# Reshaping a minibinder against an OsmC-like protein

The target was an OsmC-like protein from Sulfuracidifex.

Target sequence: MKLTLVLKGDKEPEVDFGGVIRSLMDMYQQGPLFAFMVSIPHCMFVMTKQVCFMNDLKPSLVKVESTFVIDDEKKRNEGKTVIQKVVVSIELQGLSLDQTKKVVDEVKEDCPVYNSFPEKIEIVPHS

Starting minibinder: NREEVLDALIFAMGLLHDELDDLEDMAKKLKNEKLKKRLMKLVDDKREQREAVKDEVDSSNEKELKKFLIKIERMLAAVNKGISEALAN

All structures and binding effects described here were predicted by computer, not measured in a laboratory.

## The first helix and the target's hydrophobic patch

The first variant made the substitution Ala12Ile, where the binder's alanine only grazed the target's Phe34. It ranked far lower than the starting design, which remained the baseline. Isoleucine packed against Phe34, but the binder's Phe11 lost target Met37, and its Leu76 lost target Gln30. The added bulk probably disturbed the neighboring packing.

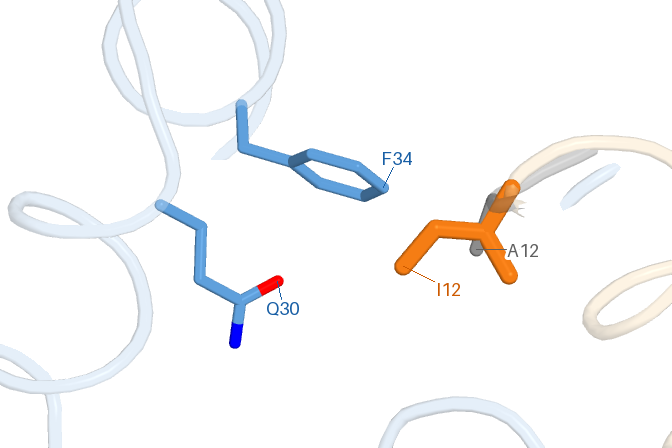
Ala12Ile beside target Gln30 and Phe34, with the old side chain in gray, the new one in orange and target residues in blue. Dashes in these pictures mark polar contacts in a single prediction; only those that persist from model to model count as bonds in the text.

Ala12Leu came next, together with Leu15Tyr, which replaced a leucine resting on the target's Leu33 and Phe34. The pair was expected to hurt binding badly. The binder could not be placed reliably; crowding around Phe34 is plausible, though either substitution could be responsible.

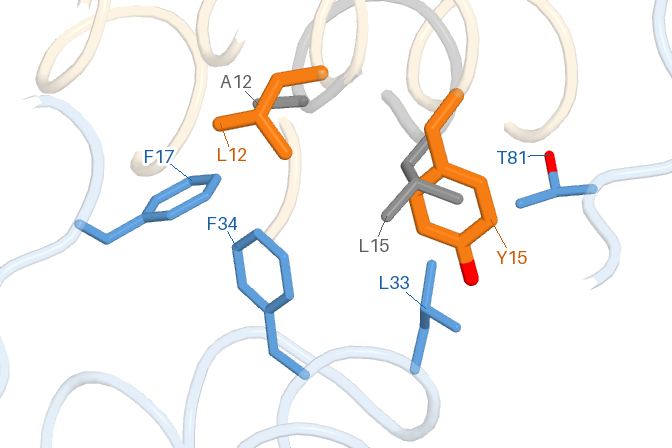
Ala12Leu and Leu15Tyr with target Phe17, Leu33, Phe34 and Thr81.

Phe11Tyr added a hydroxyl to a binder ring nestled among the target's Met1, Leu3, Leu33, Phe34, Met37, Ile70 and Thr81. The modelled interface deteriorated sharply. Tyrosine lost Met1, Leu33 and Ile70, and the salt bridge from binder Asp18 to target Lys75 disappeared. This largely greasy pocket probably accommodates a polar group poorly.

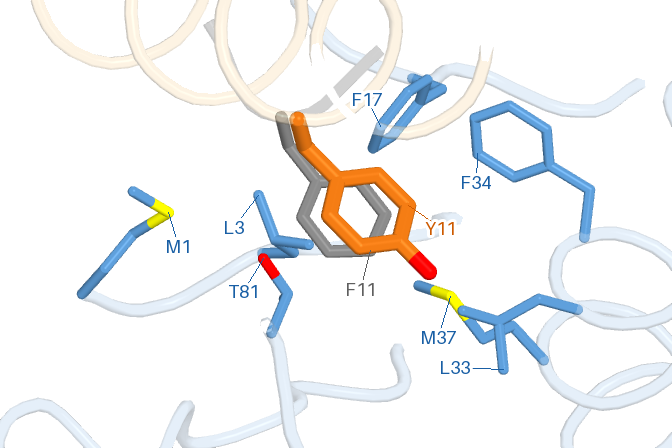
Phe11Tyr among target Met1, Leu3, Leu33, Phe34 and Met37.

Asp18Phe replaced the binder's salt-bridge partner for target Lys75 with an aromatic ring. This variant ranked far lower, and no dependable binding arrangement emerged. Losing the charge pair, adding a bulky hydrophobic group, or both could explain it.

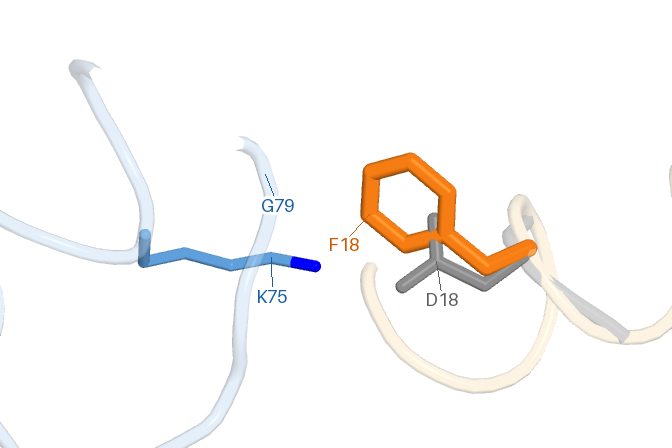
Asp18Phe laid onto the baseline's pose, near target Lys75 and Gly79.

Ala12Phe was combined with Leu69Trp, enlarging both the alanine beside target Phe34 and a third-helix leucine lying against target Phe17. A much weaker binder was expected. Its position on the target was uncertain, perhaps because the rings could not fit, but their effects cannot be separated.

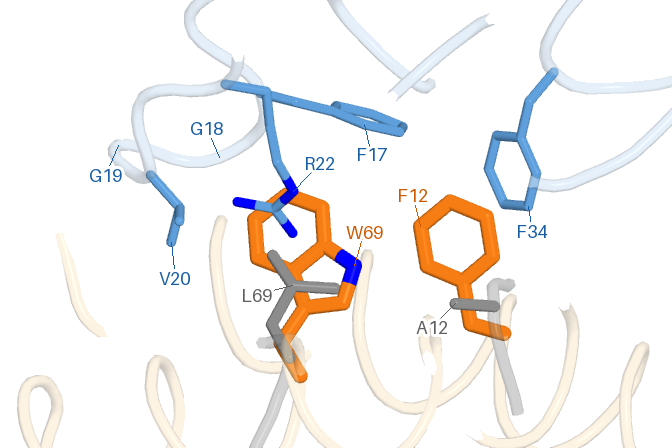
Ala12Phe and Leu69Trp with target Phe17, Val20, Arg22 and Phe34.

Phe11Tyr returned alongside Asp18Ser, altering both the pocket ring and the partner of target Lys75. The result ranked far below the baseline. Tyrosine again missed the target's Met1 and Ile70, while serine found no lasting contact. Since Phe11Tyr had fared badly alone, the serine's own cost is unclear.

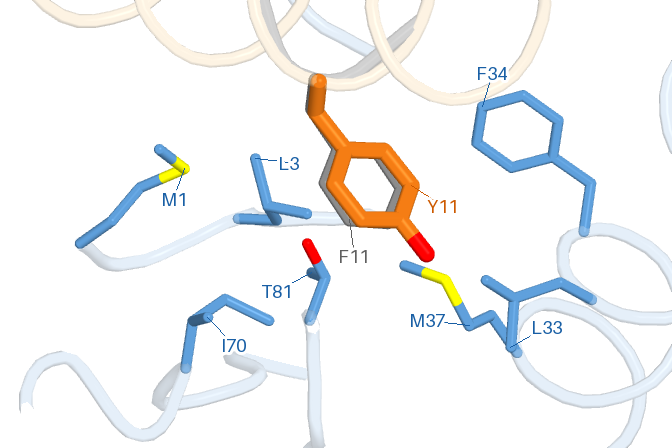
Phe11Tyr with target Met1, Leu3, Phe34, Met37 and Ile70.

Phe11Leu put a smaller side chain in the same pocket, accompanied by Asp7Thr at a binder position touching target Met1. The modelled interface deteriorated greatly. Threonine reached the target's Met1 and Leu3, but leucine retained only Leu3, Phe34 and Met37. It probably underfilled the pocket, although threonine may share the blame.

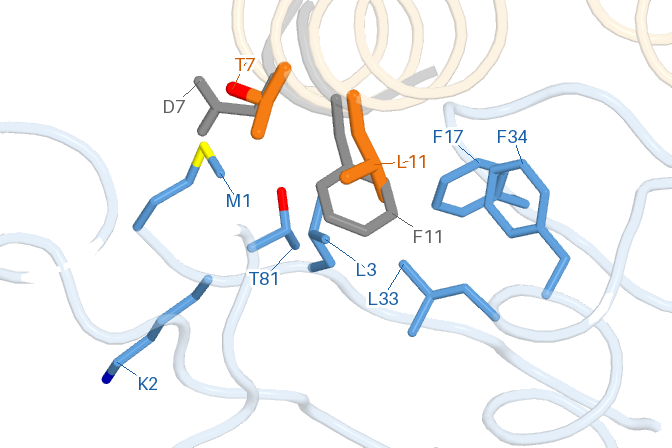
Asp7Thr and Phe11Leu near target Met1, Leu3, Leu33 and Phe34.

Ala8Lys introduced a long, charged side chain where the binder's alanine sat against target Phe17. It was expected to hurt considerably. The prediction gave no trustworthy placement, suggesting that this close hydrophobic contact cannot absorb lysine's size or charge.

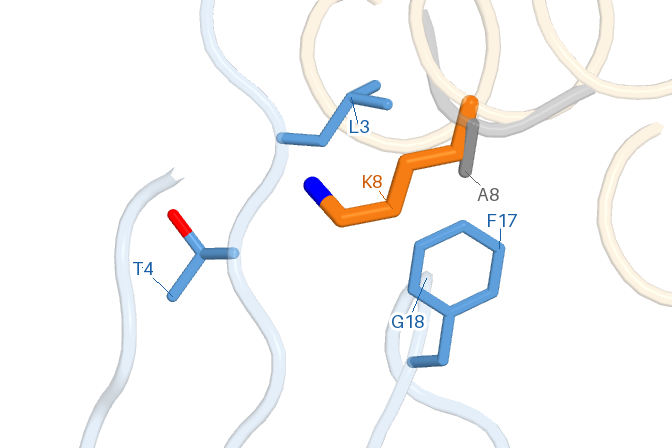
Ala8Lys near target Leu3, Thr4, Phe17 and Gly18.

## Around the target's Gln30

The next variant combined Glu19Gln and Leu76Asn. The binder's Glu19 had only brushed target Gln30, Gly31 and Pro32, while its Leu76 packed against Gln30 and Phe34. The variant ranked higher and became the baseline.

Gln19 formed a hydrogen bond to the target's Gln30 backbone, and Asn76 kept Gln30 while releasing Phe34. The binder's Ala77 now met target Gln29, and its Asn80 switched its backbone hydrogen bond from Gln30 to Gln29. Neutral amides may suit this polar edge, since they can donate hydrogen bonds as well as accept them, but neither substitution was isolated.

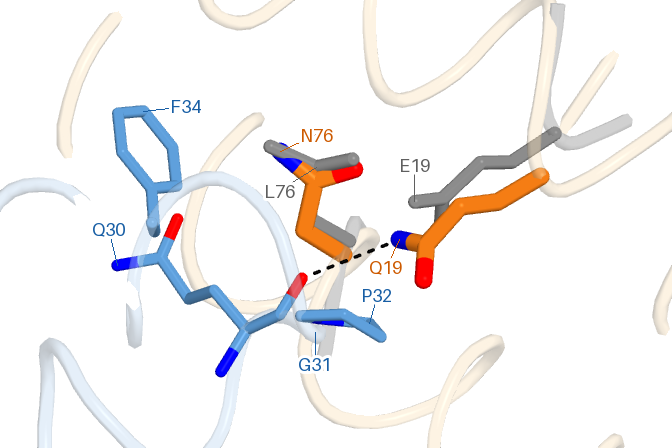
Glu19Gln and Leu76Asn around target Gln30, Gly31, Pro32 and Phe34.

## The binder's surface away from the target

Lys29Glu and Glu48Ala changed residues in the binder's first and second helices, neither in steady contact with the target. The pair was expected to help and was carried forward. The new residues made no steady target contacts either, so contacts do not explain the gain.

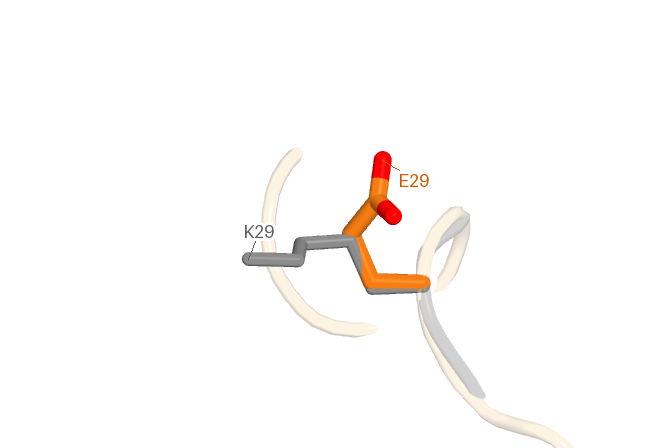
Lys29Glu, with no target residue close enough to be drawn.

## The third helix and its neighbors

Asp7Asn and Leu69Asp altered the binder's contact with target Met1 and a leucine now lying across target Phe17 and Val20. This was expected to be a far weaker binder. Asn7 still touched Met1, while Asp69 traded its hydrophobic contacts for a salt bridge to target Arg22. The charge pair probably did not repay the lost packing, though Asp7Asn may also have contributed.

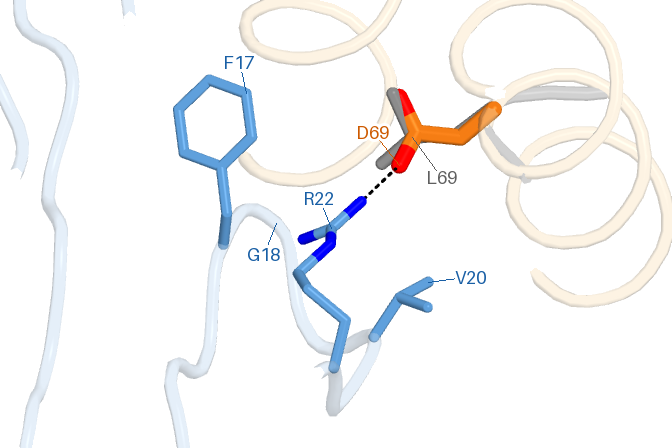
Leu69Asp with target Phe17, Gly18, Val20 and Arg22.

Glu73Asp shortened a binder side chain that formed a salt bridge with target Arg22 and both packed against and hydrogen-bonded to target Gln30. It ranked lower. Aspartate preserved the salt bridge but lost the hydrogen bond, and the binder's Leu69 and Ala77 slipped off target Phe17 and Gln29, respectively. Glutamate's extra carbon apparently lets it bond to both partners.

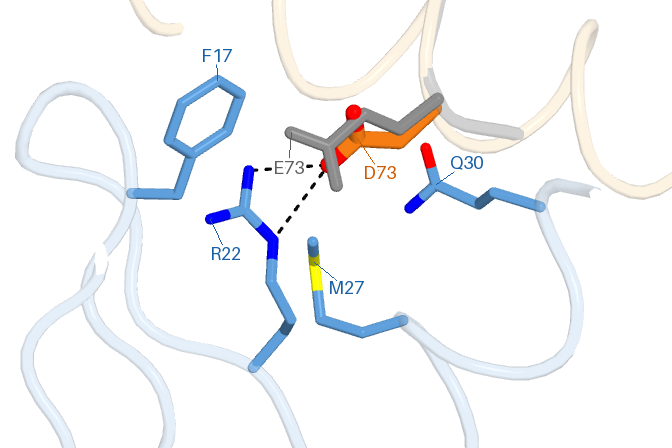
Glu73Asp near target Phe17, Arg22, Met27 and Gln30.

Gln19Glu reverted the binder residue bonded to the target's Gln30 backbone, while Ala77His enlarged the one touching target Gln29. The modelled interface deteriorated. His77 kept Gln29, but Glu19 lost the hydrogen bond, and the binder's Asn80 returned to its original backbone partner, Gln30. This fits a need for a donor at position 19, without ruling out a cost from histidine.

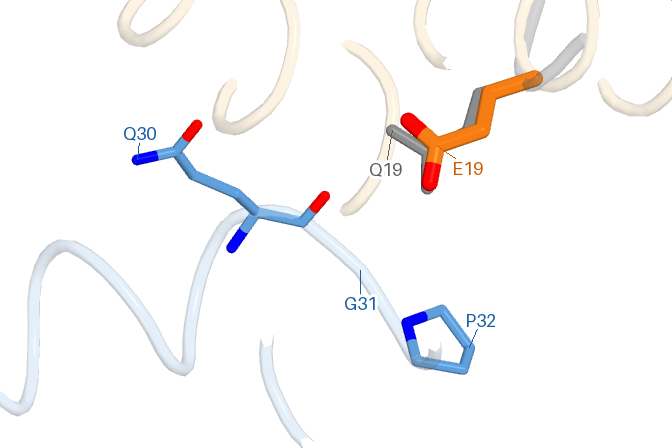
Gln19Glu beside target Gln30, Gly31 and Pro32.

Glu73Arg reversed the charge facing target Arg22, and Asn76Gln lengthened the binder amide resting on target Gln30. The variant ranked much lower. Both new residues hydrogen-bonded to Gln30, and Gln76 reached target Phe34, but the salt bridge was gone. Repulsion between the arginines is a likely cause, though glutamine's share is unknown.

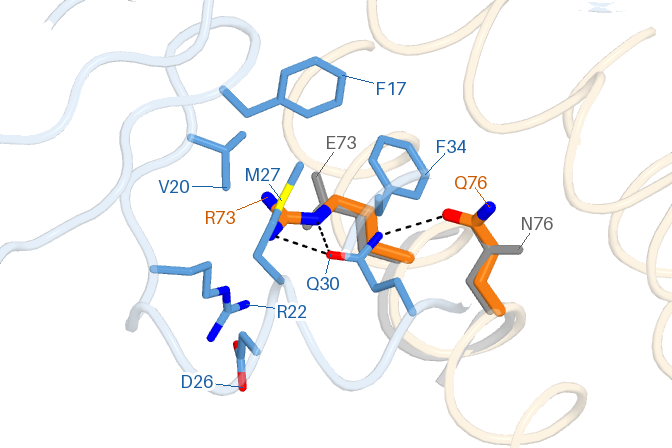
Glu73Arg and Asn76Gln with target Arg22, Asp26, Gln30 and Phe34.

## Between the target's Gln30 and Phe34

Leu15Asn placed a small amide where the binder's leucine, in the current baseline, packed against target Phe34. It was expected to be a stronger binder and became the new baseline. Asparagine kept Phe34 and added a hydrogen bond to the target's Gln30 backbone, although binder Ala12 lost touch with Phe34. At this border between greasy and polar surfaces, the amide probably serves both sides.

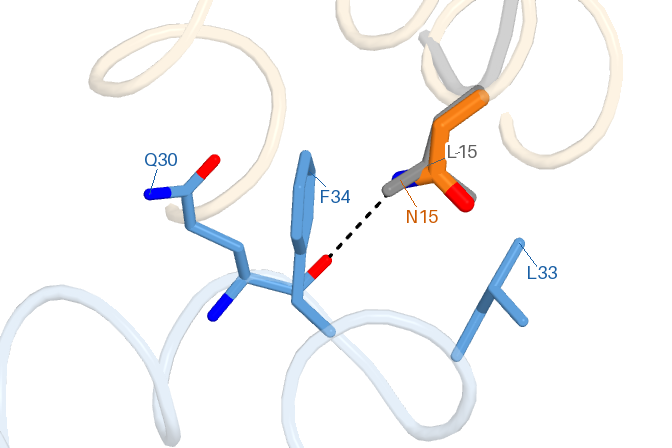
Leu15Asn beside target Gln30, Leu33 and Phe34.

Asn15Glu replaced that backbone-bonded amide with an acid, while Ala77Leu enlarged the binder's contact with target Gln29. Together they ranked lower. Glu15 packed against the target's Leu33 and Phe34, and Leu77 against Gln29 and Gln30, but the hydrogen bond from position 15 vanished. Charged glutamate cannot donate to a backbone carbonyl, which may explain the decline, though leucine was not tested separately.

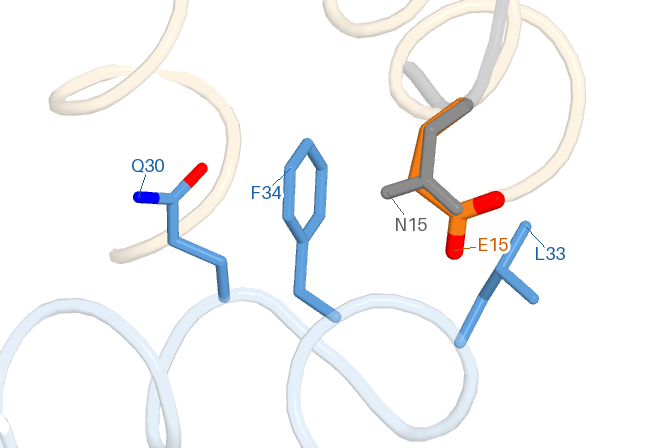
Asn15Glu beside target Gln30, Leu33 and Phe34.

## What this target wants from a binder

The best design carried Leu15Asn, Glu19Gln, Lys29Glu, Glu48Ala and Leu76Asn. It ranked far higher than the start, with a confidently predicted interface.

Final sequence: NREEVLDALIFAMGNLHDQLDDLEDMAKELKNEKLKKRLMKLVDDKRAQREAVKDEVDSSNEKELKKFLIKIERMNAAVNKGISEALAN

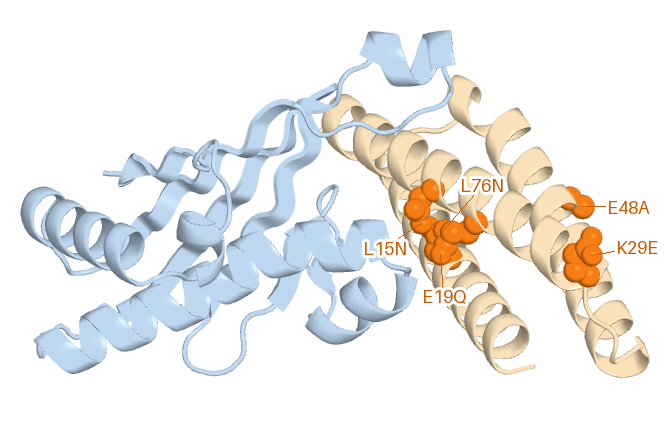
The final complex, with the target in pale blue, the binder in pale orange and side chains that differ from the start as orange spheres.

The predictions favor a close-fitting hydrophobic center: binder Phe11 in the pocket lined by target Met1, Leu3, Leu33, Phe34 and Met37, with small alanines at binder positions 8 and 12. They also appear to favor Leu69 across the target's Phe17 and Val20. Beside that center, they favor acids facing the target's positive charges: Asp18 for Lys75, and the longer Glu73 for Arg22 and Gln30.

Along the target's Gln29 and Gln30, the predictions favor neutral amides. The evidence is clearest for binder Asn15, while Gln19 and Asn76 gained as a pair and Asn80 supplied a backbone hydrogen bond without being varied.

They argue against extra bulk at binder positions 8 and 12, a hydroxyl on the pocket ring, and removing or shortening the salt-bridging acids. More tentatively, they discourage acids at positions 15, 19 and 69 and larger residues at 77. New contacts often failed to compensate for disturbing existing ones.